Target, a peptidoglycan DD-metalloendopeptidase family protein from Phenylobacterium sp.: REHEGVDYVATAGQTVTAPISGYVSKIGYAYPDDQTLRFVEIDNPALHLTARVFYVDPGVAVGDAVAIGHPIGAAHSLQQRYRGITDHVHLEIAEAGQKVDAQRLILARNETVPVEAAGD

Starting antibody Fv, with heavy (HC) and light (LC) chains each numbered sequentially: VH: QVQLQQSGAEVKKPGESLKISCKGSGYTFTDYFIGWVRQMPGKGLEWMGIIDPDDSNTRYSPSFQGQVTISADKSISTAYMQWSSLKASDTAMYYCARLDEVESKTRGYTLNLTIVIWGQGTMVTVSS VL: DIQMTQSPSTLSASVGDRVTITCRASQSIGNYLAWYQQKPGKAPKLLIYQATNLESGVPSRFSGSESGTEFTLTISSLQPDDFATYYCQQLSRGPFTFGQGTKLEIK

The two are predicted to dock like this:
């Protein structure tokens, strides 16, 4: 099917934040054969939005309420699986159950990028 | 009771096709990954591959990529392994296994996938 | 791929002995390691998960330890029910490789 995700450069250990408000609905695996590459899923039924933020060590649990910009975990290094690739987080957003262009949606809604600047 | 019930033993000839099944019961099938393990007669355990039954995301060990097909039908809580053309070297015991996520004592990423639940195995014999 | 080198291949021991089985990973796997016991004609049974945690219902004479990429299964006082084949498995990233096994035989 169509692939509609956005990559944001992130250093391993960098704080990753919620790209939408809602509730953590799932903490999953990007691949069934890798325990180190997780995603955090946030569901907002009022906005009919679901976001998945991949390649993150989760710092939240299913059922937690989050606001845009709330810390949800730390970026996990991709080097063990993809040597030489720039470390990043991957964002997918579904609106009304259909994947959409996450970058355009974030810009159109004036919402935050899911990674904080390095430091602190 | 959580169970993985595998289909019965198979005796086949080289070149024949085969599809064996692994039915999960007593739990929500789409919540857990299903892995497959081969054990040739008198030999050790070999990891073959794994599927997420919720979206059919499938990963294979390199040795088995292109040699078998792993699939699932979540509507009947069943995972499958399929050969299009069996070889004598496919003679083995085949296990399906559920990967359980162990609940963390602390919130976050102290979770671990571990195989707790195994199917009983399906013996496949391929001979002329 | 991550290789798991398990030793020894065969171990002869007597009831009451302390036995140790070792697995070494070719790369860092954190604590993503499990130990299994298998008896002839049966599916494997989980003994230890996360390298050191004893699975429910497994006797306390079984223990696991880790140091870097070296992992050890110890049976503190061998019982007749413990004669079986033992496998380690890494579960960090795929393929989720097993060690080649250790057959524990009665002396």
């Amino acid at each position: 099917r169509e692939h509609e995700g956005v990559d944001y450069v992130a250093t391993a250990g960098q704080t990753v934040t919620a790209p939408i408000s809602g509730y953590v609905s799932k903490i999953g695996y990007a691949y069934p054969d890798d325990q180190t590459l997780r995603f955090v899923e946030i569901d907002n039924p009022a906005l009919h939005l679901t976001a998945r933020v991949f390649y993150v060590d989760p710092g939240v649990a299913v059922g937690d309420a989050v606001a845009i910009g709330h810390p949800i975990g730390a970026a996990h290094s991709l080097q063990q699986r993809y040597r030489g690739i720039t470390d990043h987080v991957h964002l997918e957003i579904a609106e009304a159950g259909q994947k959409v262009d996450a970058q355009r949606l974030i810009l159109a809604r004036n919402e935050t990028v899911p990674v904080e600047a390095a430091g602190d | 009771q959580v169970q993985l019930q595998q289909s019965g033993a198979e005796v086949k000839k080289p070149g024949e096709s085969l599809k064996i099944s692994c039915k999960g019961s007593g739990y929500t099938f789409t919540d857990y990954f299903i892995g497959w393990v081969r054990q040739m007669p008198g030999k050790g355990l070999e990891w073959m591959g794994i599927i997420d039954p919720d979206d059919s995301n499938t990963r294979y060990s390199p040795s088995f990529q292109g040699q078998v097909t792993i699939s699932a039908d979540k509507s009947i809580s069943t995972a499958y392994m399929q050969w299009s053309s069996l070889k004598a070297s496919d003679t083995a015991m085949y296990y399906c296994a559920r990967l359980d996520e162990v609940e963390s004592k602390t919130r976050g990423y102290t979770l671990n996938l571990t195989i707790v639940i195994w199917g009983q195995g399906t013996m496949v014999t391929v001979s002329s | 791929d991550i290789q798991m080198t398990q030793s020894p291949s065969t171990l002869s021991a007597s009831v009451g002995d302390r036995v140790t089985i070792t697995c070494r990973a070719s790369q860092s796997i954190g604590n993503y390691l499990a130990w299994y016991q298998q008896k002839p004609g049966k599916a494997p049974k989980l003994l230890i998960y996360q390298a050191t945690n004893l699975e429910s219902g497994v006797p306390s004479r079984f223990s696991g330890s880790e140091s870097g990429t070296e992992f050890t299964l110890t049976i503190s006082s061998l019982q007749p029910d413990d004669f079986a084949t033992y496998y380690c498995q890494q579960l960090s990233r795929g393929p989720f490789t097993f060690g080649q096994g250790t057959k524990l035989e009665i002396k």

All structures and outcomes described here are computational predictions, and none has been measured experimentally.

## Round 1: HC 50

HC Ile50Leu is expected to reduce affinity. In CDR-H2, Ile50 lies against target Pro32 and Asp33. Leucine is the same size but branches farther from the backbone, so shape may matter here, though the variant cannot be placed reliably enough to tell. Ile50 stays.

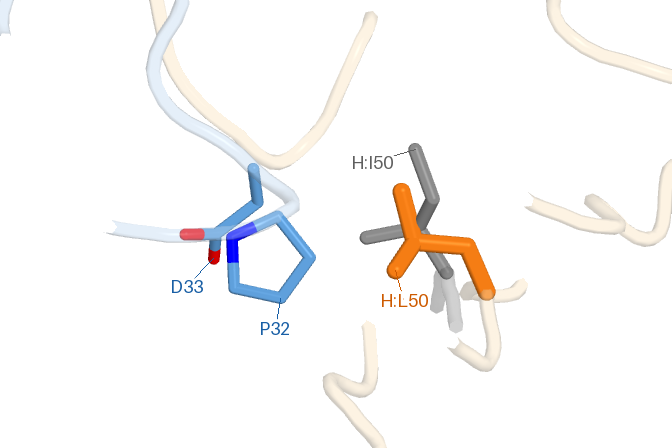
HC Ile50Leu beside target Pro32 and Asp33, with the old side chain gray, the new one orange and the target residues blue. Only one of the repeated predictions is pictured each time, with dashes for its possible hydrogen bonds; the text goes by what most predictions agree on, which may be fewer bonds.

## Round 2: HC 57 and 109

With HC Asn57Asp/Tyr109Asn, predicted binding is stronger. Asp57 still touches target Pro32 but loses the hydrogen bond asparagine made to the Ala30 backbone. In CDR-H3, Asn109 gives up the tyrosine's contact with target Pro58.

Hydrogen bonds appear elsewhere, from the HC Leu111 backbone to target Arg38 and from LC Arg93 to target Gln80. The interface may be settling differently, but neither substitution can be credited alone. The pair becomes the reference.

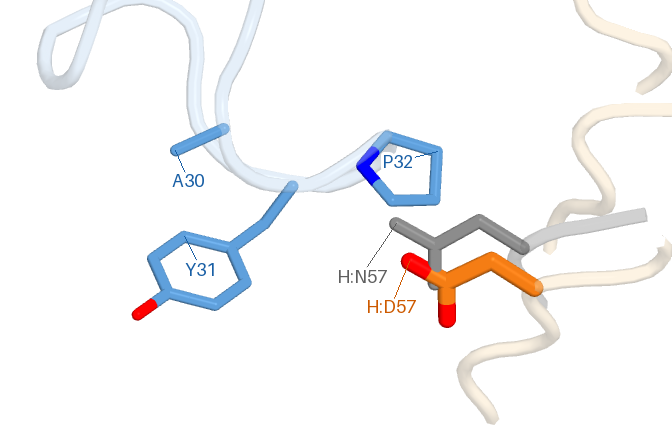
HC Asn57Asp with target Ala30, Tyr31 and Pro32.

## Round 3: HC 33

HC Phe33Lys gives a large predicted loss. This CDR-H1 phenylalanine rests on target Tyr29 and Pro32, two rings well suited to an aromatic partner. The lysine variant has no dependable modelled arrangement, but a flexible, charged chain is plausibly a poor replacement for that flat surface. Phe33 is retained.

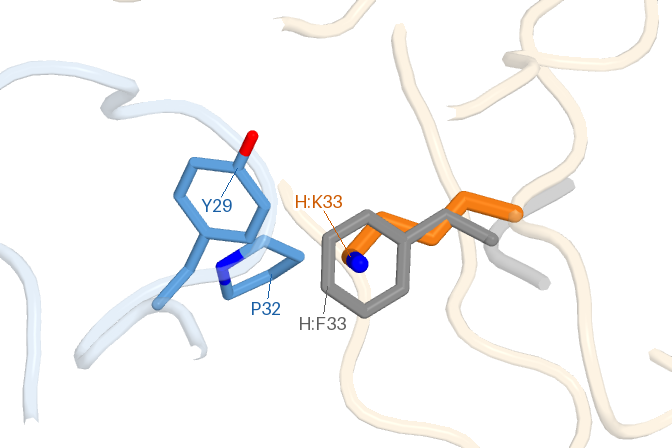
HC Phe33Lys near target Tyr29 and Pro32.

## Round 4: HC 107, 110 and 111

Predicted affinity rises with HC Arg107Lys/Thr110Asn/Leu111Thr, all in CDR-H3. Neither residue at 107 engages the target consistently, and position 110 loses a glancing contact with target Arg38. The Leu111 backbone bonds to both target Tyr29 and Arg38 in the reference, whereas Thr111 keeps only the Arg38 bond. These contacts do not explain the gain. All three substitutions are carried forward.

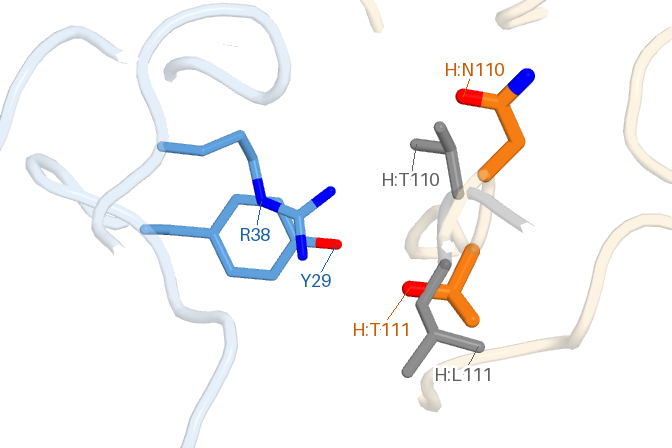
HC Leu111Thr and Thr110Asn with target Tyr29 and Arg38.

## Round 5: HC 107 and 109

HC Lys107Arg/Asn109Tyr leaves predicted affinity about the same. Both are reversions to the starting residues. Position 107 remains unengaged, while 109 trades the contact asparagine now makes with target Ala61 for the tyrosine's old one with Pro58. This hints that the earlier gains owe more to the other substitutions. The reference keeps Lys107 and Asn109.

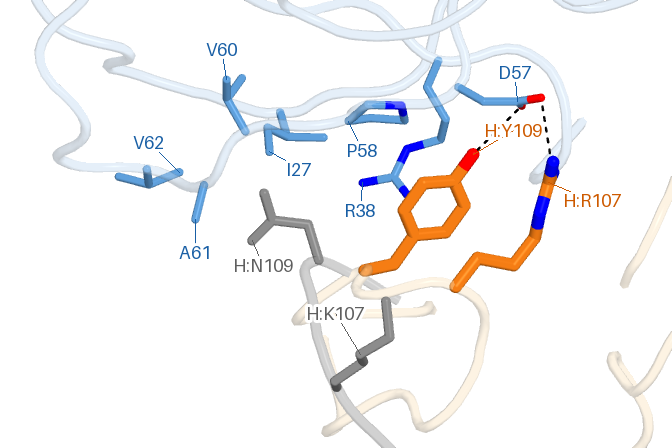
HC Asn109Tyr and Lys107Arg among target residues including Pro58 and Ala61.

## Round 6: LC 92

LC Ser92Ile is expected to enhance affinity. This CDR-L3 residue makes a main-chain hydrogen bond with the backbone of target Gln35. Isoleucine preserves it and also reaches target Thr36, so the benefit probably comes from adding nonpolar contact beside an existing bond. HC Thr111 also shows a hydrogen bond to target Arg38, previously made through its backbone. Ile92 joins the reference.

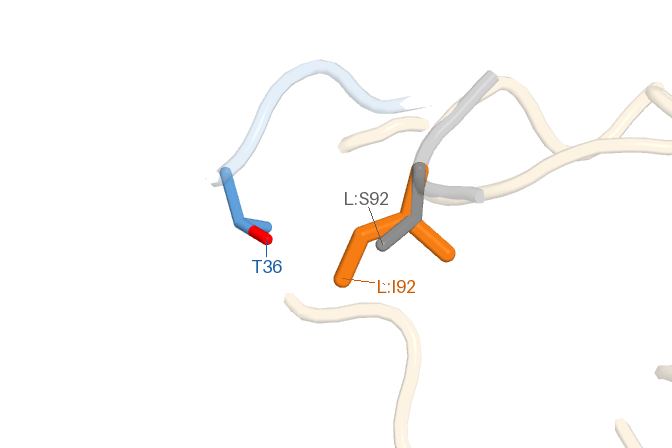
LC Ser92Ile beside target Thr36.

## Round 7: HC 33 and 57

For HC Phe33Trp/Asp57Gly, predicted binding is much weaker. Tryptophan touches target Tyr31 as well as Tyr29 and Pro32, while glycine loses the contact with Pro32. HC Arg59 gains a salt bridge to target Asp33 but leaves Pro32, and HC Ile50 no longer meets Asp33. The larger ring and missing side chain may together unsettle the fit around this target loop. Neither is kept.

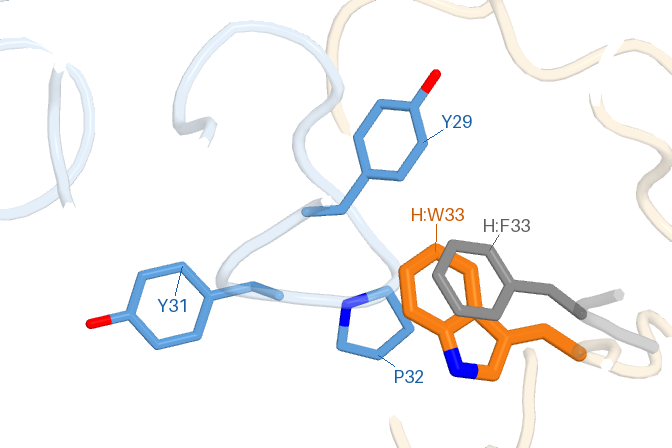
HC Phe33Trp with target Tyr29, Tyr31 and Pro32.

## Round 8: LC 32 and 96

Predicted affinity falls sharply with LC Tyr32Arg/Phe96Val. In CDR-L1, a ring lying against target Gln35 gives way to an arginine that hydrogen-bonds to it. In CDR-L3, valine falls short of target Asp33, which phenylalanine touched, and HC Ile50 loses Asp33 too. One hydrogen bond apparently cannot repay the loss of two aromatic surfaces, though their separate contributions are unknown. Both rings stay.

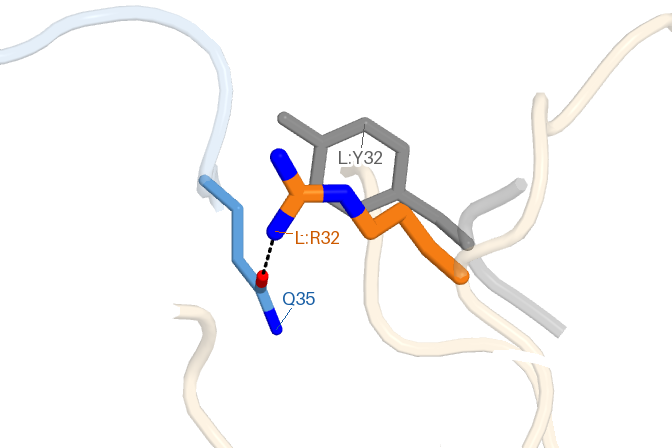
LC Tyr32Arg beside target Gln35.

## Round 9: HC 99 and 108, LC 92

HC Leu99Phe/Gly108Pro with LC Ile92Leu produces no clear predicted change. Position 99 makes no lasting target contact either way, and Pro108 loses only a faint touch on target Pro58. Leu92 reproduces both the backbone bond to target Gln35 and the contact with Thr36, suggesting that either aliphatic side chain serves. The reference is unchanged.

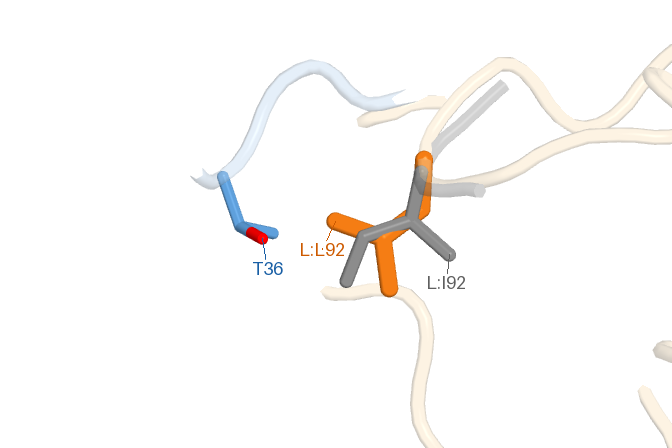
LC Ile92Leu next to target Thr36.

## Round 10: HC 111

HC Thr111Phe ranks about level with the reference. Threonine's hydrogen bond to target Arg38 disappears, and the ring merely grazes Tyr29 and Arg38. That bond therefore seems dispensable, or the slight ring contact offsets it. Thr111 remains.

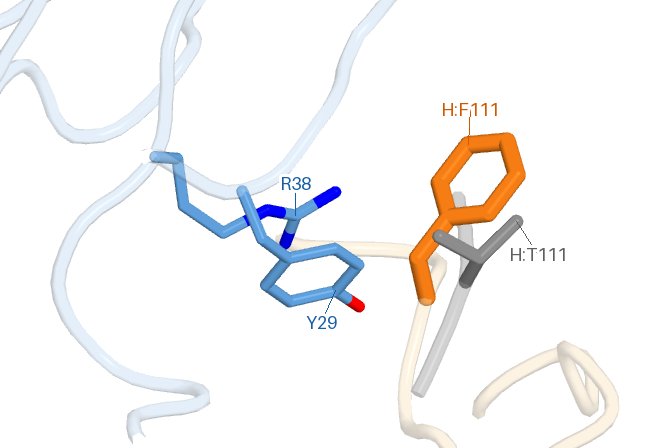
HC Thr111Phe with target Tyr29 and Arg38.

## Round 11: HC 33, 108 and 113

HC Phe33Leu/Gly108Ser/Leu113Phe is expected to reduce affinity greatly. Leu33 keeps target Pro32 but loses Tyr29, and Ser108 drops the marginal Pro58 contact. Phe113, like leucine, sits against target Tyr29 and Gln35 and bonds to Gln35 through its backbone. HC Ile50 also loses target Asp33, and HC Thr111 its bond to Arg38.

Removing the ring at HC 33 is a likely cause, but added bulk at 113 could contribute. None of the three is adopted.

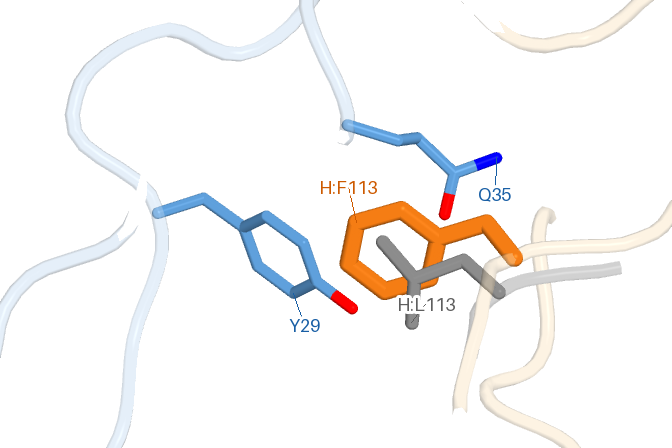
HC Leu113Phe against target Tyr29 and Gln35.

## Round 12: HC 50 and LC 94

HC Ile50Trp with LC Gly94Arg ranks far lower. In the reference, both positions meet target Asp33: Ile50 lies against it and Pro32, and Gly94 forms a backbone-to-backbone hydrogen bond with it. Two large side chains could crowd this spot, although the modelled complex is too uncertain to show that. The reference stands.

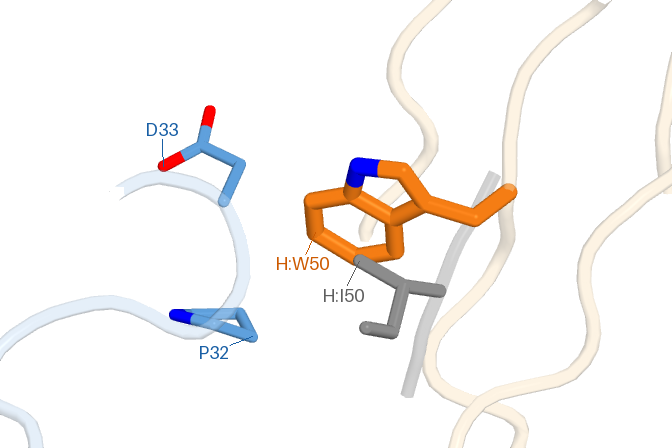
HC Ile50Trp near target Pro32 and Asp33.

## Round 13: HC 33 and 112

HC Phe33Trp/Asn112Thr brings a predicted loss. Thr112 hydrogen-bonds to target Gln35, where asparagine only brushed Gln35 and Tyr29. Tryptophan again adds target Tyr31, and again HC Arg59 gains the Asp33 salt bridge while HC Ile50 loses Asp33. The repeated pattern suggests that the larger ring shifts its neighbours, at a cost the new polar contacts do not cover. Both substitutions are dropped.

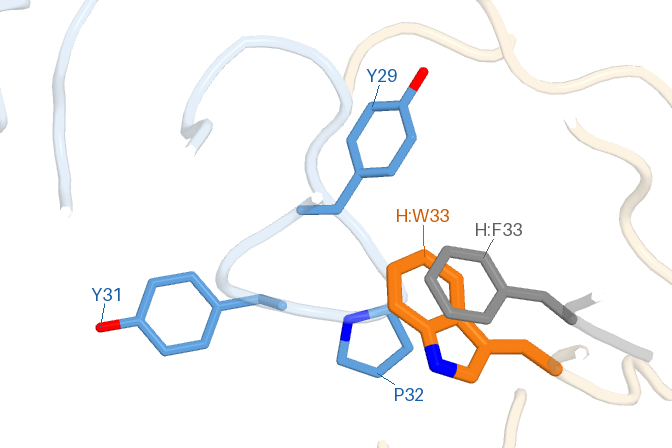
HC Phe33Trp alongside target Tyr29, Tyr31 and Pro32.

## Round 14: HC 108 and 110

With HC Gly108Ala/Asn110Arg, predicted binding is essentially unchanged. Ala108 loses the light touch on target Pro58. Asn110 skims target Ile27, Val60 and Ala61, whereas arginine skims target Asp57 and Pro58 without forming a salt bridge. HC Asn109 meets target Ala61, and HC Thr111 loses its Arg38 bond. This stretch of CDR-H3 appears to exchange peripheral contacts at little cost. The reference is retained.

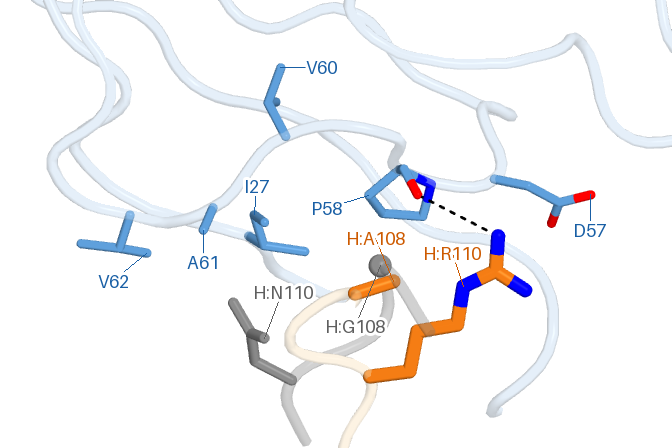
HC Asn110Arg and Gly108Ala with target residues including Ile27, Asp57, Pro58 and Ala61.

## Round 15: HC 33 and 52

Predicted affinity falls with HC Phe33Ile/Asp52Asn. Like leucine, Ile33 reaches target Pro32 but not Tyr29, and Asn52 in CDR-H2 loses a slight contact with Pro32. The salt bridge from HC Arg59 to target Asp33 appears once more without rescuing the design. Hydrophobicity alone seems insufficient at HC 33, though Asn52 may share the blame. Neither is carried forward.

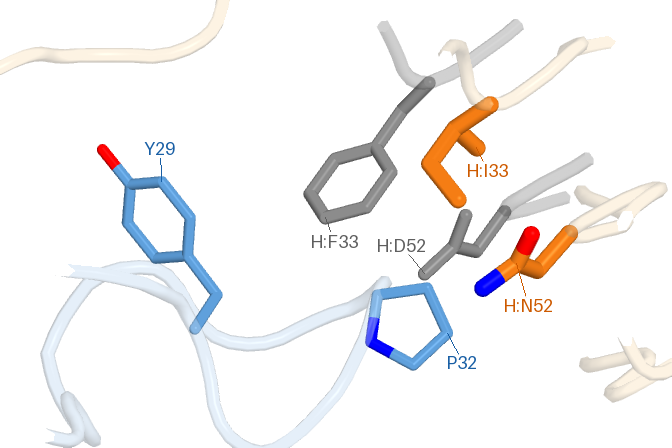
HC Phe33Ile and Asp52Asn near target Tyr29 and Pro32.

## Round 16: LC 94

LC Gly94Arg on its own ranks lower. Arginine keeps the backbone bond to target Asp33 and lies against that residue, but forms no salt bridge despite the opposite charge. HC Thr111 loses its Arg38 bond, a loss tolerated in other rounds. The contacts give no clear explanation, though glycine's small size or backbone freedom may suit this close approach. Gly94 stays.

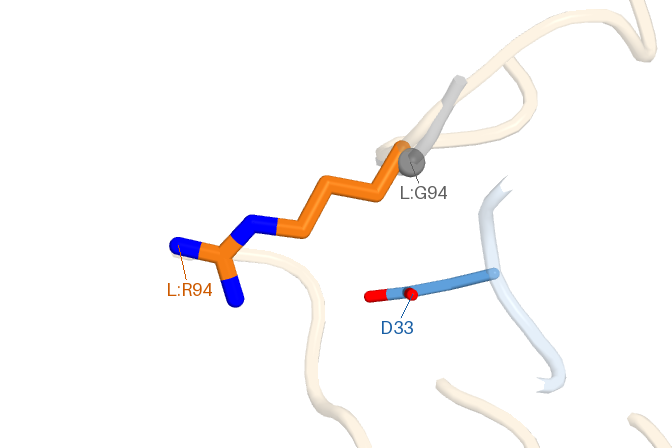
LC Gly94Arg beside target Asp33.

## What this target wants

The best design is the reference from round 6, carrying HC Asn57Asp/Arg107Lys/Tyr109Asn/Thr110Asn/Leu111Thr and LC Ser92Ile. Its predicted binding is much stronger than that of the starting antibody, with moderate confidence in the modelled interface.

Final sequence: VH: QVQLQQSGAEVKKPGESLKISCKGSGYTFTDYFIGWVRQMPGKGLEWMGIIDPDDSDTRYSPSFQGQVTISADKSISTAYMQWSSLKASDTAMYYCARLDEVESKTKGNNTNLTIVIWGQGTMVTVSS VL: DIQMTQSPSTLSASVGDRVTITCRASQSIGNYLAWYQQKPGKAPKLLIYQATNLESGVPSRFSGSESGTEFTLTISSLQPDDFATYYCQQLIRGPFTFGQGTKLEIK

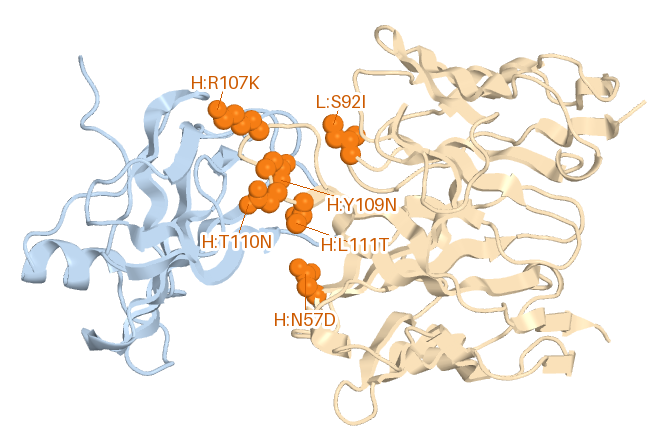
The final complex, with the target pale blue, the binder pale orange and side chains that differ from the start as orange spheres.

The predictions favor a close fit around target Tyr29 and the loop from Pro32 to Thr36. Phenylalanine at HC 33 covers Tyr29 and Pro32, and every design replacing it ranks lower, although only lysine was tried alone. Isoleucine is preferred at HC 50, with HC Asp57 and Arg59 completing the contact around Pro32.

Target Asp33 is best met by glycine at LC 94 and, apparently, an aromatic ring at LC 96. Target Gln35 lies against LC Tyr32 and HC Leu113, and bonds to the backbones of LC 91, LC 92 and HC 113. The clearest single predicted gain is an aliphatic side chain at LC 92 that reaches target Thr36. HC 107 to 111 tolerates a range of residues.

The models argue against shrinking the aromatic contacts, adding bulk around target Pro32 and Asp33, or giving up close packing for an extra hydrogen bond or salt bridge.